The surface to be covered is a largely hydrophobic, helical stretch of a DUF2383 domain-containing protein from Christiangramia, together with the nearby start of its chain. A 77-residue minibinder lays two helices against it. All structures and binding changes described here are predictions of a computational model; none has been observed in an experiment.

The target sequence: MVTPYLLLTRLYRLEACNDKIMSRYKLLNQAGDSRKSVCNERLEVRKKIRTELTQSIHKVRNDNCTEAEKPLLYIISSSVRGSFFMRYLFLNKDWRALQSFERHNLHLYYEALYTPDASRKIIDLLLRQKERIEDYLQED

The starting binder: SEEDQRIIRRRLENLQRMARRLARLQDKLEALAEADDDSEESRREFRRIARQHSALFPEFMRLAQELFEFIRAVQAQ

Modelled complex:
Amino acid sequence: MVTPYLLLTRLYRLEACNDKIMSRYKLLNQAGDSRKSVCNERLEVRKKIRTELTQSIHKVRNDNCTEAEKPLLYIISSSVRGSFFMRYLFLNKDWRALQSFERHNLHLYYEALYTPDASRKIIDLLLRQKERIEDYLQED
Amino acid sequence: SEEDQRIIRRRLENLQRMARRLARLQDKLEALAEADDDSEESRREFRRIARQHSALFPEFMRLAQELFEFIRAVQAQ
Repeated sequence: MVTPYLLLTRLYRLEACNDKIMSRYKLLNQAGDSRKSVCNERLEVRKKIRTELTQSIHKVRNDNCTEAEKPLLYIISSSVRGSFFMRYLFLNKDWRALQSFERHNLHLYYEALYTPDASRKIIDLLLRQKERIEDYLQED
Repeated sequence: SEEDQRIIRRRLENLQRMARRLARLQDKLEALAEADDDSEESRREFRRIARQHSALFPEFMRLAQELFEFIRAVQAQ
């Protein structure tokens, strides 16, 4: 029996980070930042990643968790999504802080990739997502 | 066992209460961030609430992991 708790927690964190990064790029775009086209390109990448993460979370939960475990997993996901750390970083609303948070997001990918017993499908997906993010960050 | 199920229910209820506390702290942080108030008092309040959240969140996650392991142990019987 696969023990999905650690994997799901790490996927939830990636999903929450992705949402906050998208929110921040939207705010910069609305403020008329000179990097508007870059924000739009990154938002499109992040929208695709968001959908993929949500689908992976649903599949892992459905394939590996019993009905007795589901109430606990819903409580965990709510609290992980509400992590205050990401809100603290966005108080300044500046480009440099957001780029620093992008690097934090890459660290979270690294942790998720080393989750014991993660399926090959999930590993391949996370690697492609990480690479896509790394690619657009190198364009700076 | 019925005792095991009562333990699971009680610990879930405790985790739900902790989750509600975390959500209230998060709502306060969001309100402070949206107020767009750069005063020293507002920054101090934000840091105070952020510290309360940071103190509680690791405890919540530890207890959640412990309950997950307990549920798995009960199911293995």

Binder helix 2 supplies most of the contacts, running from target Y88 and L91 past I76 and L72 to T66, with helix 1 alongside. Each candidate makes a few replacements in the binder and is compared with the current lead, initially the starting design. Because replacements arrive together, reasons for an outcome are inferences.

We begin with Q26→R, F46→K and Q65→R. Q26 rests on target G82 and R87, F46 on Y88 and L91, and Q65 packs against and hydrogen-bonds to Y5. In comparison to the starting design, this binder shows a predicted gain in affinity, and it becomes the current lead. R26 keeps only G82, K46 has no steady partner, and R65 stays on Y5 without the hydrogen bond. These sparser contacts do not explain the gain.

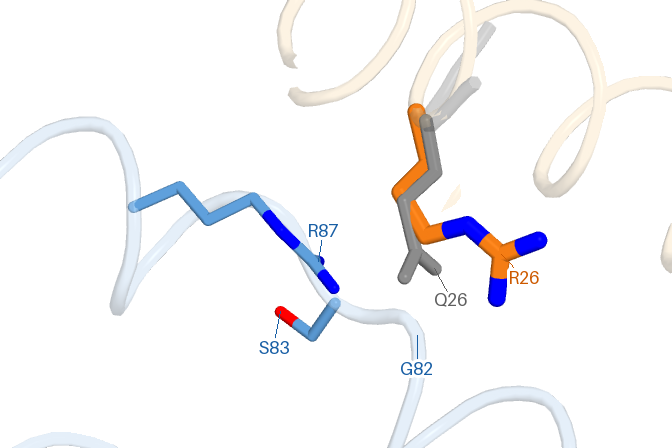
Q26→R near target G82, S83 and R87, with the old side chain in gray, the new one in orange and target residues in blue. The close-ups each come from a single predicted structure, whose polar contacts are dashed; only those that persist from model to model count as bonds in the text.

Next come L67→M, I71→F and Q75→N. L67 lies on target L72, I71 on A68, and Q75 hydrogen-bonds to T66. According to the prediction, they make the binder much worse at holding the target. M67 keeps its partner and F71 spreads onto E69 and L72, but N75 only grazes T66. Asparagine, one carbon shorter than glutamine, may be unable to reach for the hydrogen bond.

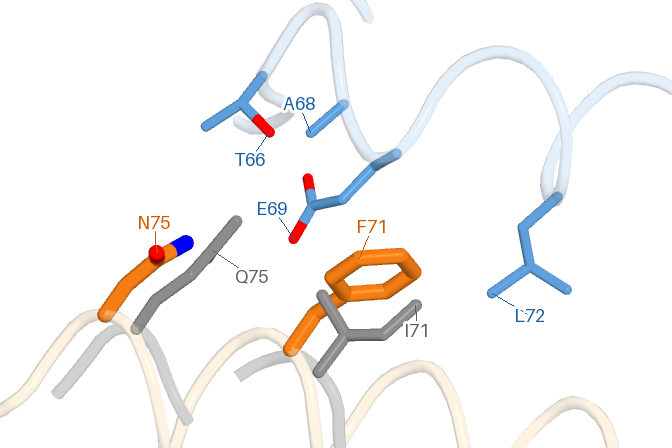
I71→F and Q75→N beside target T66, A68, E69 and L72.

Consider L22→N, L29→Y and R72→H. L22 brushes target S79 and L29 now has no steady contact, while R72 forms a salt bridge with E69 and a hydrogen bond to the backbone of N64. In this variant, the modelled bond with the target is weaker than in the current lead. N22 lets go, Y29 finds target F90, and H72 touches M1 and hydrogen-bonds to E69. Short and mostly uncharged, histidine gives up both the salt bridge and N64, a plausible cost.

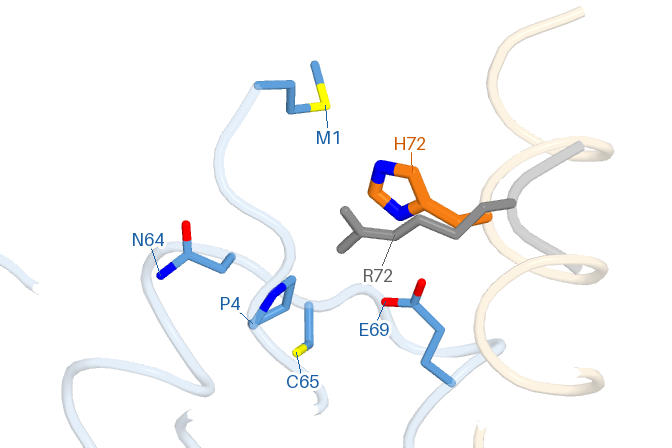
R72→H among target M1, P4, N64, C65 and E69.

Another candidate pairs I49→M with I71→A. I49 has no lasting contact with the target, whereas I71 sits on its A68. Compared with the current lead, this binder shows a large predicted loss of affinity. Neither new side chain holds the target, and binder Q75 no longer packs on T66. Isoleucine's bulk may help seat this end of the helix.

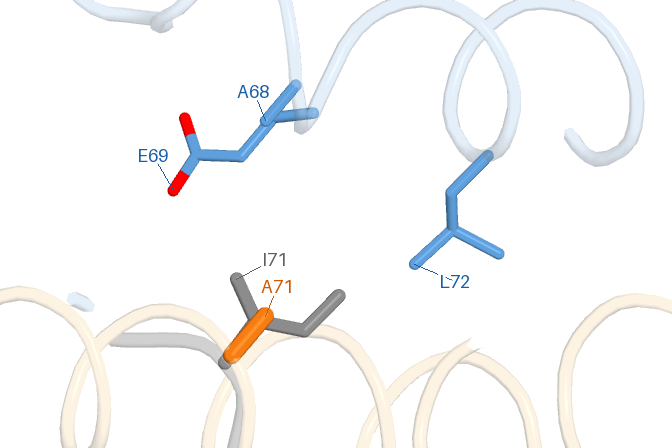
I71→A near target A68, E69 and L72.

Now take L29→A, F57→L and R72→I. L29 is free of the target, F57 covers its S79, V80 and S83, and R72 links E69 and N64. The prediction is that these replacements make the binder worse at holding on. The pose shifts: A29 meets target F85 and L89, L57 moves to G82, and I72 loses contact. Binder E30 gains a salt bridge with target K20, but central packing on L72, I76 and V80 thins, which may outweigh it.

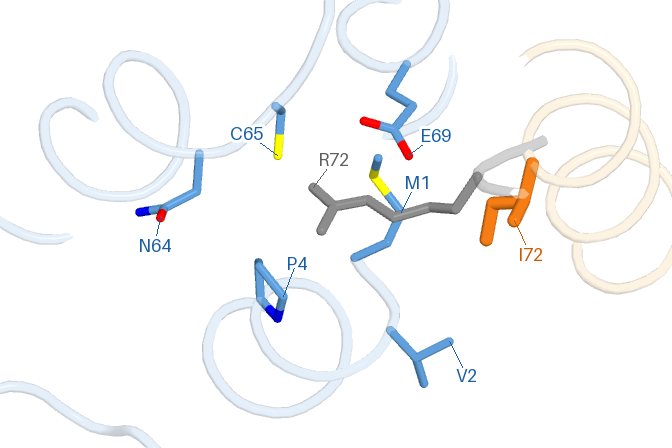
R72→I near target V2, P4, N64 and E69.

The following candidate combines E30→D, I71→A and R72→Q. E30 has no steady partner, I71 touches target A68, and R72 pairs with E69. Here the computed bond is far weaker than in the current lead. D30 reaches target F85, but A71 detaches, Q72 merely skims its surroundings, and binder Q75 loses its hydrogen bond to T66. Neutral glutamine cannot form a salt bridge, and this whole end appears to loosen.

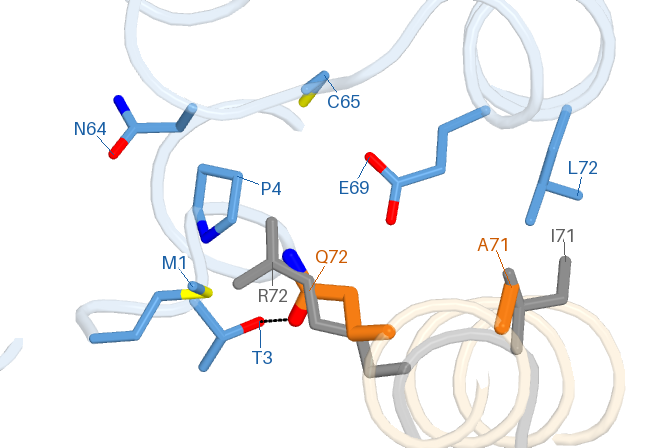
R72→Q and I71→A near target P4, N64, E69 and L72.

Turn to F60→M, M61→W and L67→G. F60 spans target I75, I76 and S79, M61 contacts Y5 and V80, and L67 rests on L72. Against the current lead, the binder carrying them shows a steep drop in predicted affinity. M60 keeps only S79, W61 turns to T9 and I76, and G67 hardly meets L72. Glycine removes a hydrophobic side chain and tends to destabilize helices, so both packing and fold may suffer.

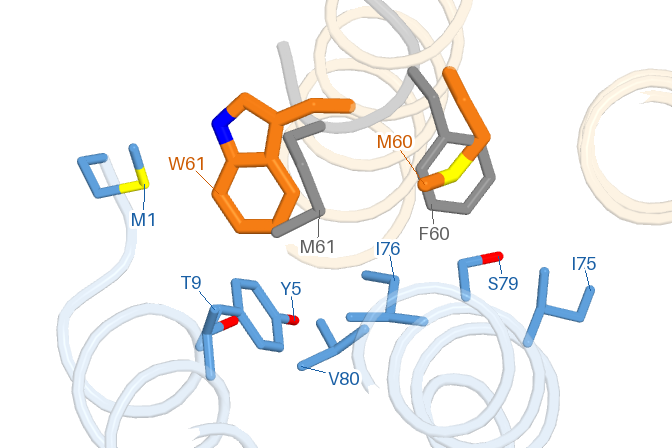
M61→W and F60→M against target Y5, T9, I76, S79 and V80.

H53→N and F60→Y alter the histidine on target S83 and the ring over I75, I76 and S79. According to the prediction, the pair makes the binder far worse at holding the target. The model cannot place this binder reliably, so there are no new contacts to interpret. A tyrosine hydroxyl could be costly to bury beside isoleucines, but that is conjecture.

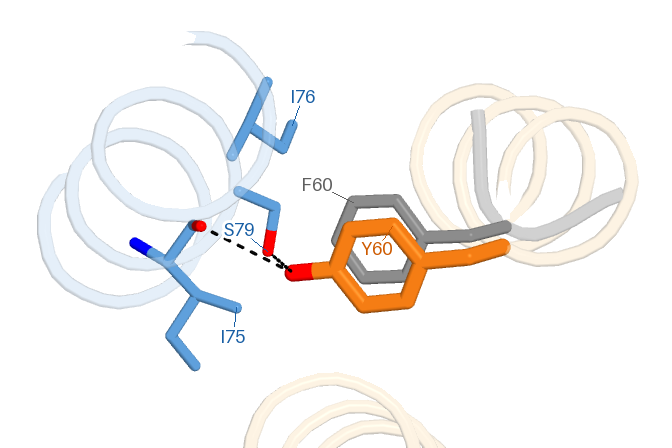
F60→Y with target I75, I76 and S79.

H53→F, F60→I and F68→L revisit those sites and add F68, which sits among target P4, Y5, E69, L72 and L73. In this variant, the predicted bond is about as strong as in the current lead, which stays. F53 extends across target G82, S83 and M86, while I60 makes only glancing contact and L68 gives up P4 and L73. Added hydrophobic packing at 53 may offset the losses.

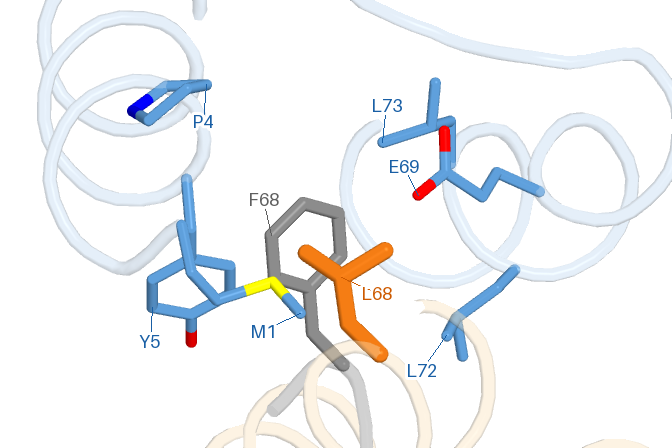
F68→L among target P4, Y5, E69, L72 and L73.

The next replacements are L29→A, S54→A and F60→L. Neither L29 nor S54 holds the target steadily, and F60 lies across its I75, I76 and S79. Relative to the current lead, this binder shows a gain in predicted affinity, and all three are carried forward. A29 packs on target M86, A54 remains free, and L60 touches just I75. Smaller side chains may let the helices settle closer, and alanine favors a helix more than serine does.

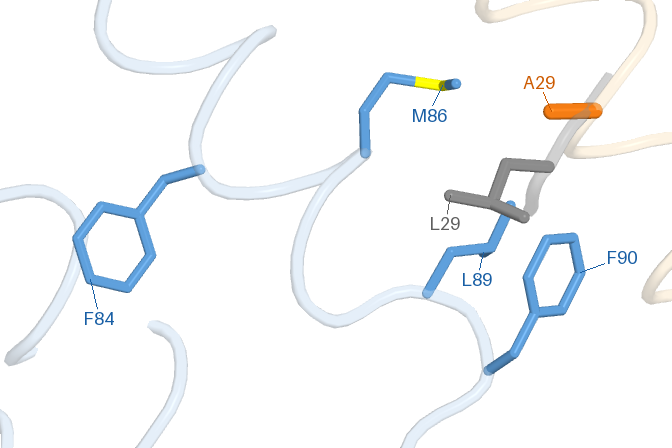
L29→A near target F84, M86, L89 and F90.

From here we try A33→I, L60→Q and R72→P. A33 touches target L89 and F90, and L60 touches I75. R72 bridges to E69 and bonds to the backbones of V2 and N64. The model predicts that this set makes the binder much worse at holding the target. I33 packs on target F85 and L89, Q60 trades I75 for a hydrogen bond to S79, and P72 scarcely reaches E69. Proline removes arginine's polar links and probably distorts the helix too.

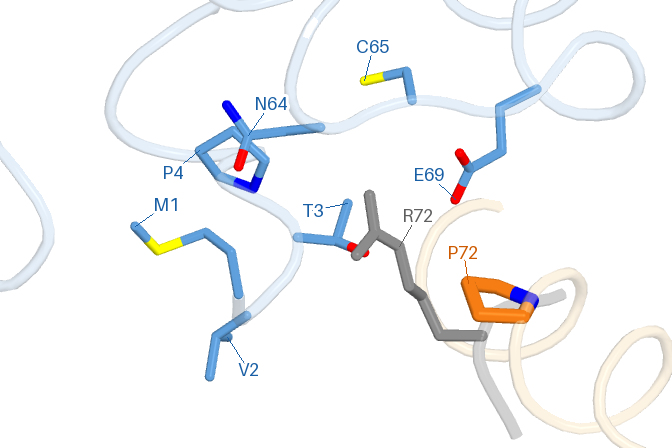
R72→P near target V2, P4, N64 and E69.

E30→D and F68→W change a residue on target F85 and the ring among P4, Y5, E69 and L72. In this variant, the modelled bond is stronger than in the current lead, so it takes over. D30 stays on F85. W68 keeps the old partners, adds target T3, C65, L73 and I76, and hydrogen-bonds to E69. Tryptophan offers a broader ring and an NH donor that phenylalanine lacks, making it the likelier contributor, though it is not tested alone.

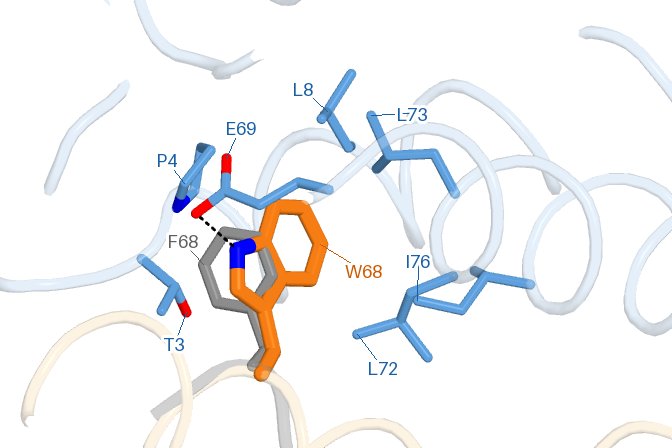
F68→W among target T3, P4, E69, L72, L73 and I76.

Consider E34→D with A50→G. E34 has no steady contact, and A50 lies against target F90. In comparison to the current lead, the binder shows essentially no change in predicted affinity, and neither replacement is kept. D34 remains uninvolved, and G50 just brushes target M86 and F90. The alanine's small contact apparently matters little.

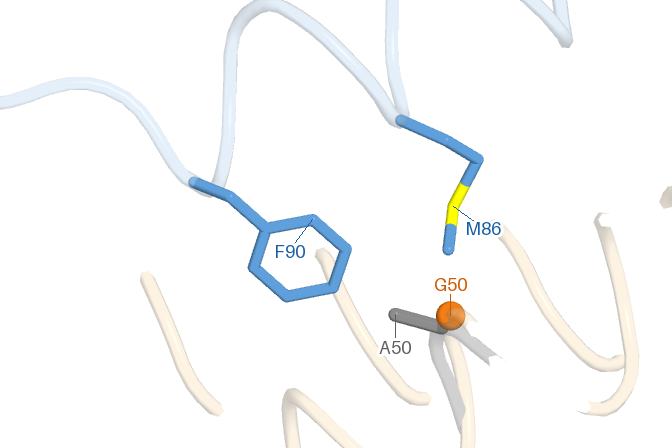
A50→G beside target M86 and F90.

W68→V and Q75→N replace the ring nestled between target Y5, E69 and L73 and the glutamine bonded to T66. According to the prediction, they leave the binder far worse at holding the target. V68 retains only Y5 and L72, and N75 again all but loses T66. Valine probably leaves the pocket underfilled, and both hydrogen bonds disappear.

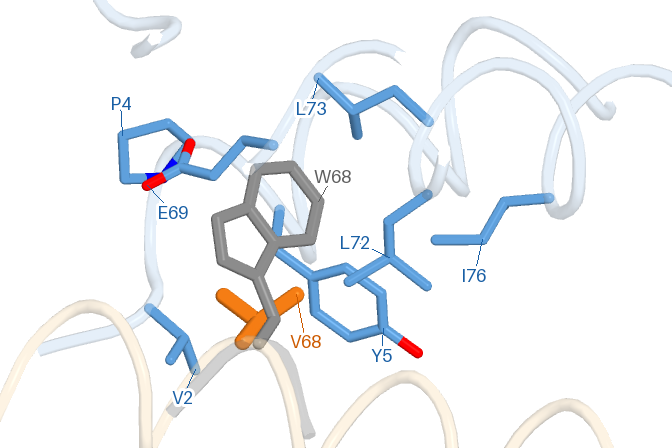
W68→V among target P4, Y5, E69, L72, L73 and I76.

Now take L25→H and H53→K. L25 has no steady target contact, while H53 packs on target S83 and M86. The variant's computed bond is much weaker than the current lead's. H25 finds no partner, and K53 keeps S83 and hydrogen-bonds to the backbone of G82 but leaves M86. Packing on target V80 and I76 also slips. A flexible, charged chain may suit this patch less than a ring, or H25 may disturb the binder's own fold.

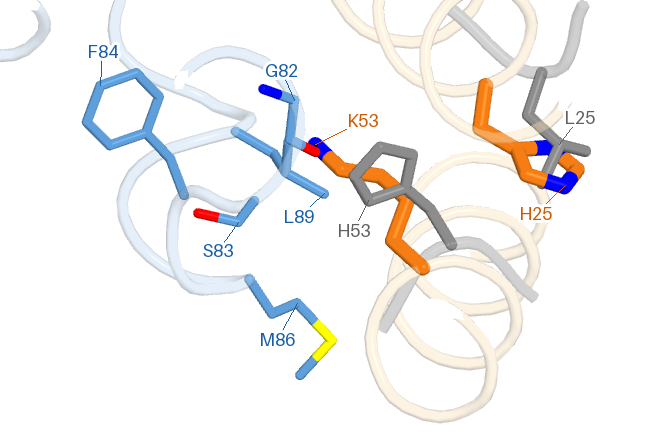
H53→K and L25→H near target G82, S83, M86 and L89.

L15→V and R65→Y act on residues that touch target I75 and Y5, respectively. Compared with the current lead, this binder shows a large loss of predicted affinity. V15 still meets I75, and Y65 adds I76 and a hydrogen bond to T9. However, binder M61 leaves Y5 and W68 leaves T3. The tyrosine may crowd its neighbors, and valine is a poor helix former; extra contacts alone guarantee nothing.

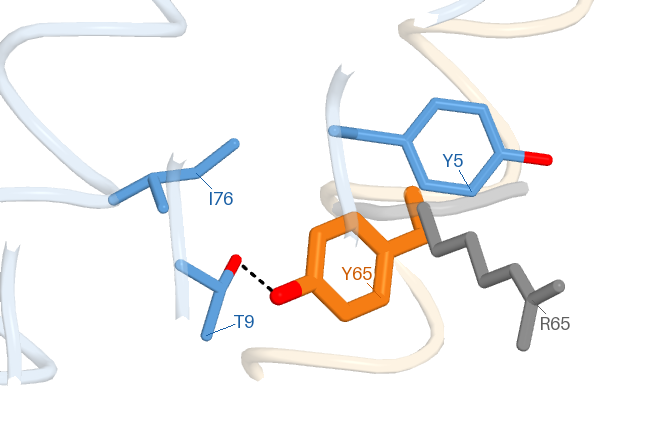
R65→Y beside target Y5, T9 and I76.

Another candidate brings Q16→W, L67→W and W68→I. Q16 lies on target I75, L67 on L72, and W68 fills the pocket beside Y5 and E69. By the prediction, these make the binder much worse at holding on. W16 adds target Y74, but W67 only grazes L72, I68 keeps just E69 and L72 without a hydrogen bond, and binder Q75 loses its bond to T66. Tryptophans elsewhere do not seem to compensate for the one removed from the pocket.

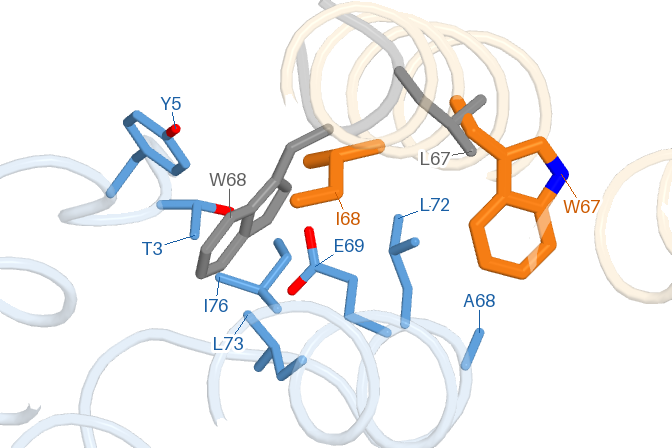
W68→I and L67→W near target Y5, A68, E69, L72 and L73.

L15→W and K46→M change residues resting on target I75 and F90, respectively. In this variant, the predicted bond is far weaker than in the current lead. W15 touches target Y74 as well as I75, and M46 moves to L89, while binder L12 loses L72 and M61 loses V80. The bulky ring may prop the binder away from the target helix.

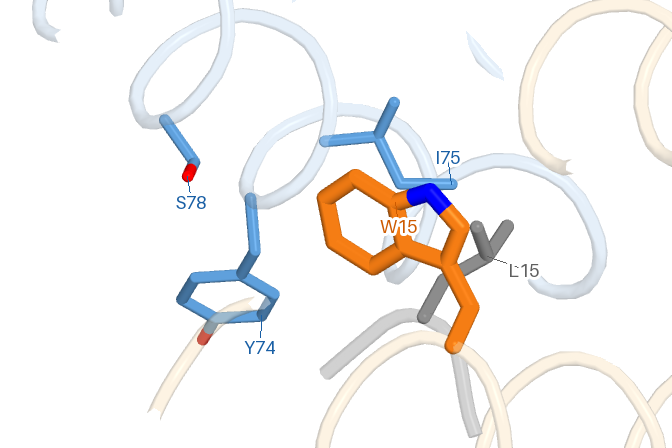
L15→W beside target Y74, I75 and S78, with the old binder laid onto the new pose.

The best design overall is therefore the lead reached with E30→D and F68→W, which also carries Q26→R, L29→A, F46→K, S54→A, F60→L and Q65→R. Its interface is modelled with confidence, and it is predicted to bind far better than the start.

Its sequence: SEEDQRIIRRRLENLQRMARRLARLRDKADALAEADDDSEESRREKRRIARQHAALFPELMRLARELWEFIRAVQAQ

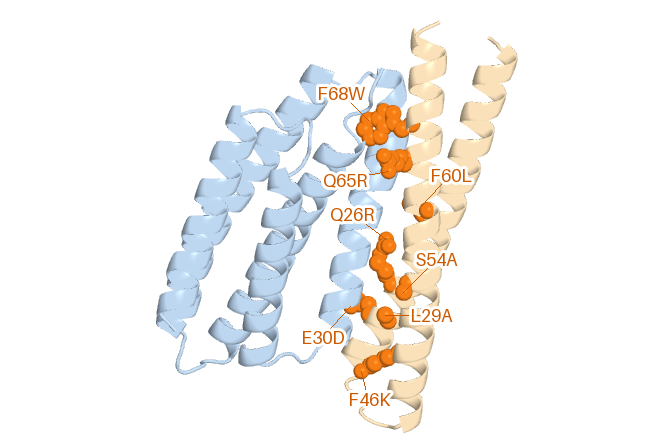
The whole final complex, with the target in pale blue, the binder in pale orange and side chains that differ from the start as orange spheres.

What does this target want? The predictions favor a large aromatic at binder position 68, preferably tryptophan, to fill the pocket around target P4, Y5, L72 and L73 and hydrogen-bond to E69. Leucine is tolerated there in one combination, whereas candidates with valine or isoleucine fare badly. Nearby, they favor long polar side chains: arginine at 72 for target E69 and the adjacent loop backbones, and glutamine at 75 for T66. Every candidate that replaces either, or binder I71, falls behind.

Along the middle, they favor moderate hydrophobic side chains: binder L15, L60 and L67 against target I75 and L72, with F57 and M61 over V80. Toward target M86, they favor a histidine or phenylalanine ring at 53 and a small residue at 29. The things to avoid are glycine at 67, proline at 72, polar side chains at 60, and added bulk at 15, 61, 65 or 67, bearing in mind that each of these lessons comes from replacements made in combination.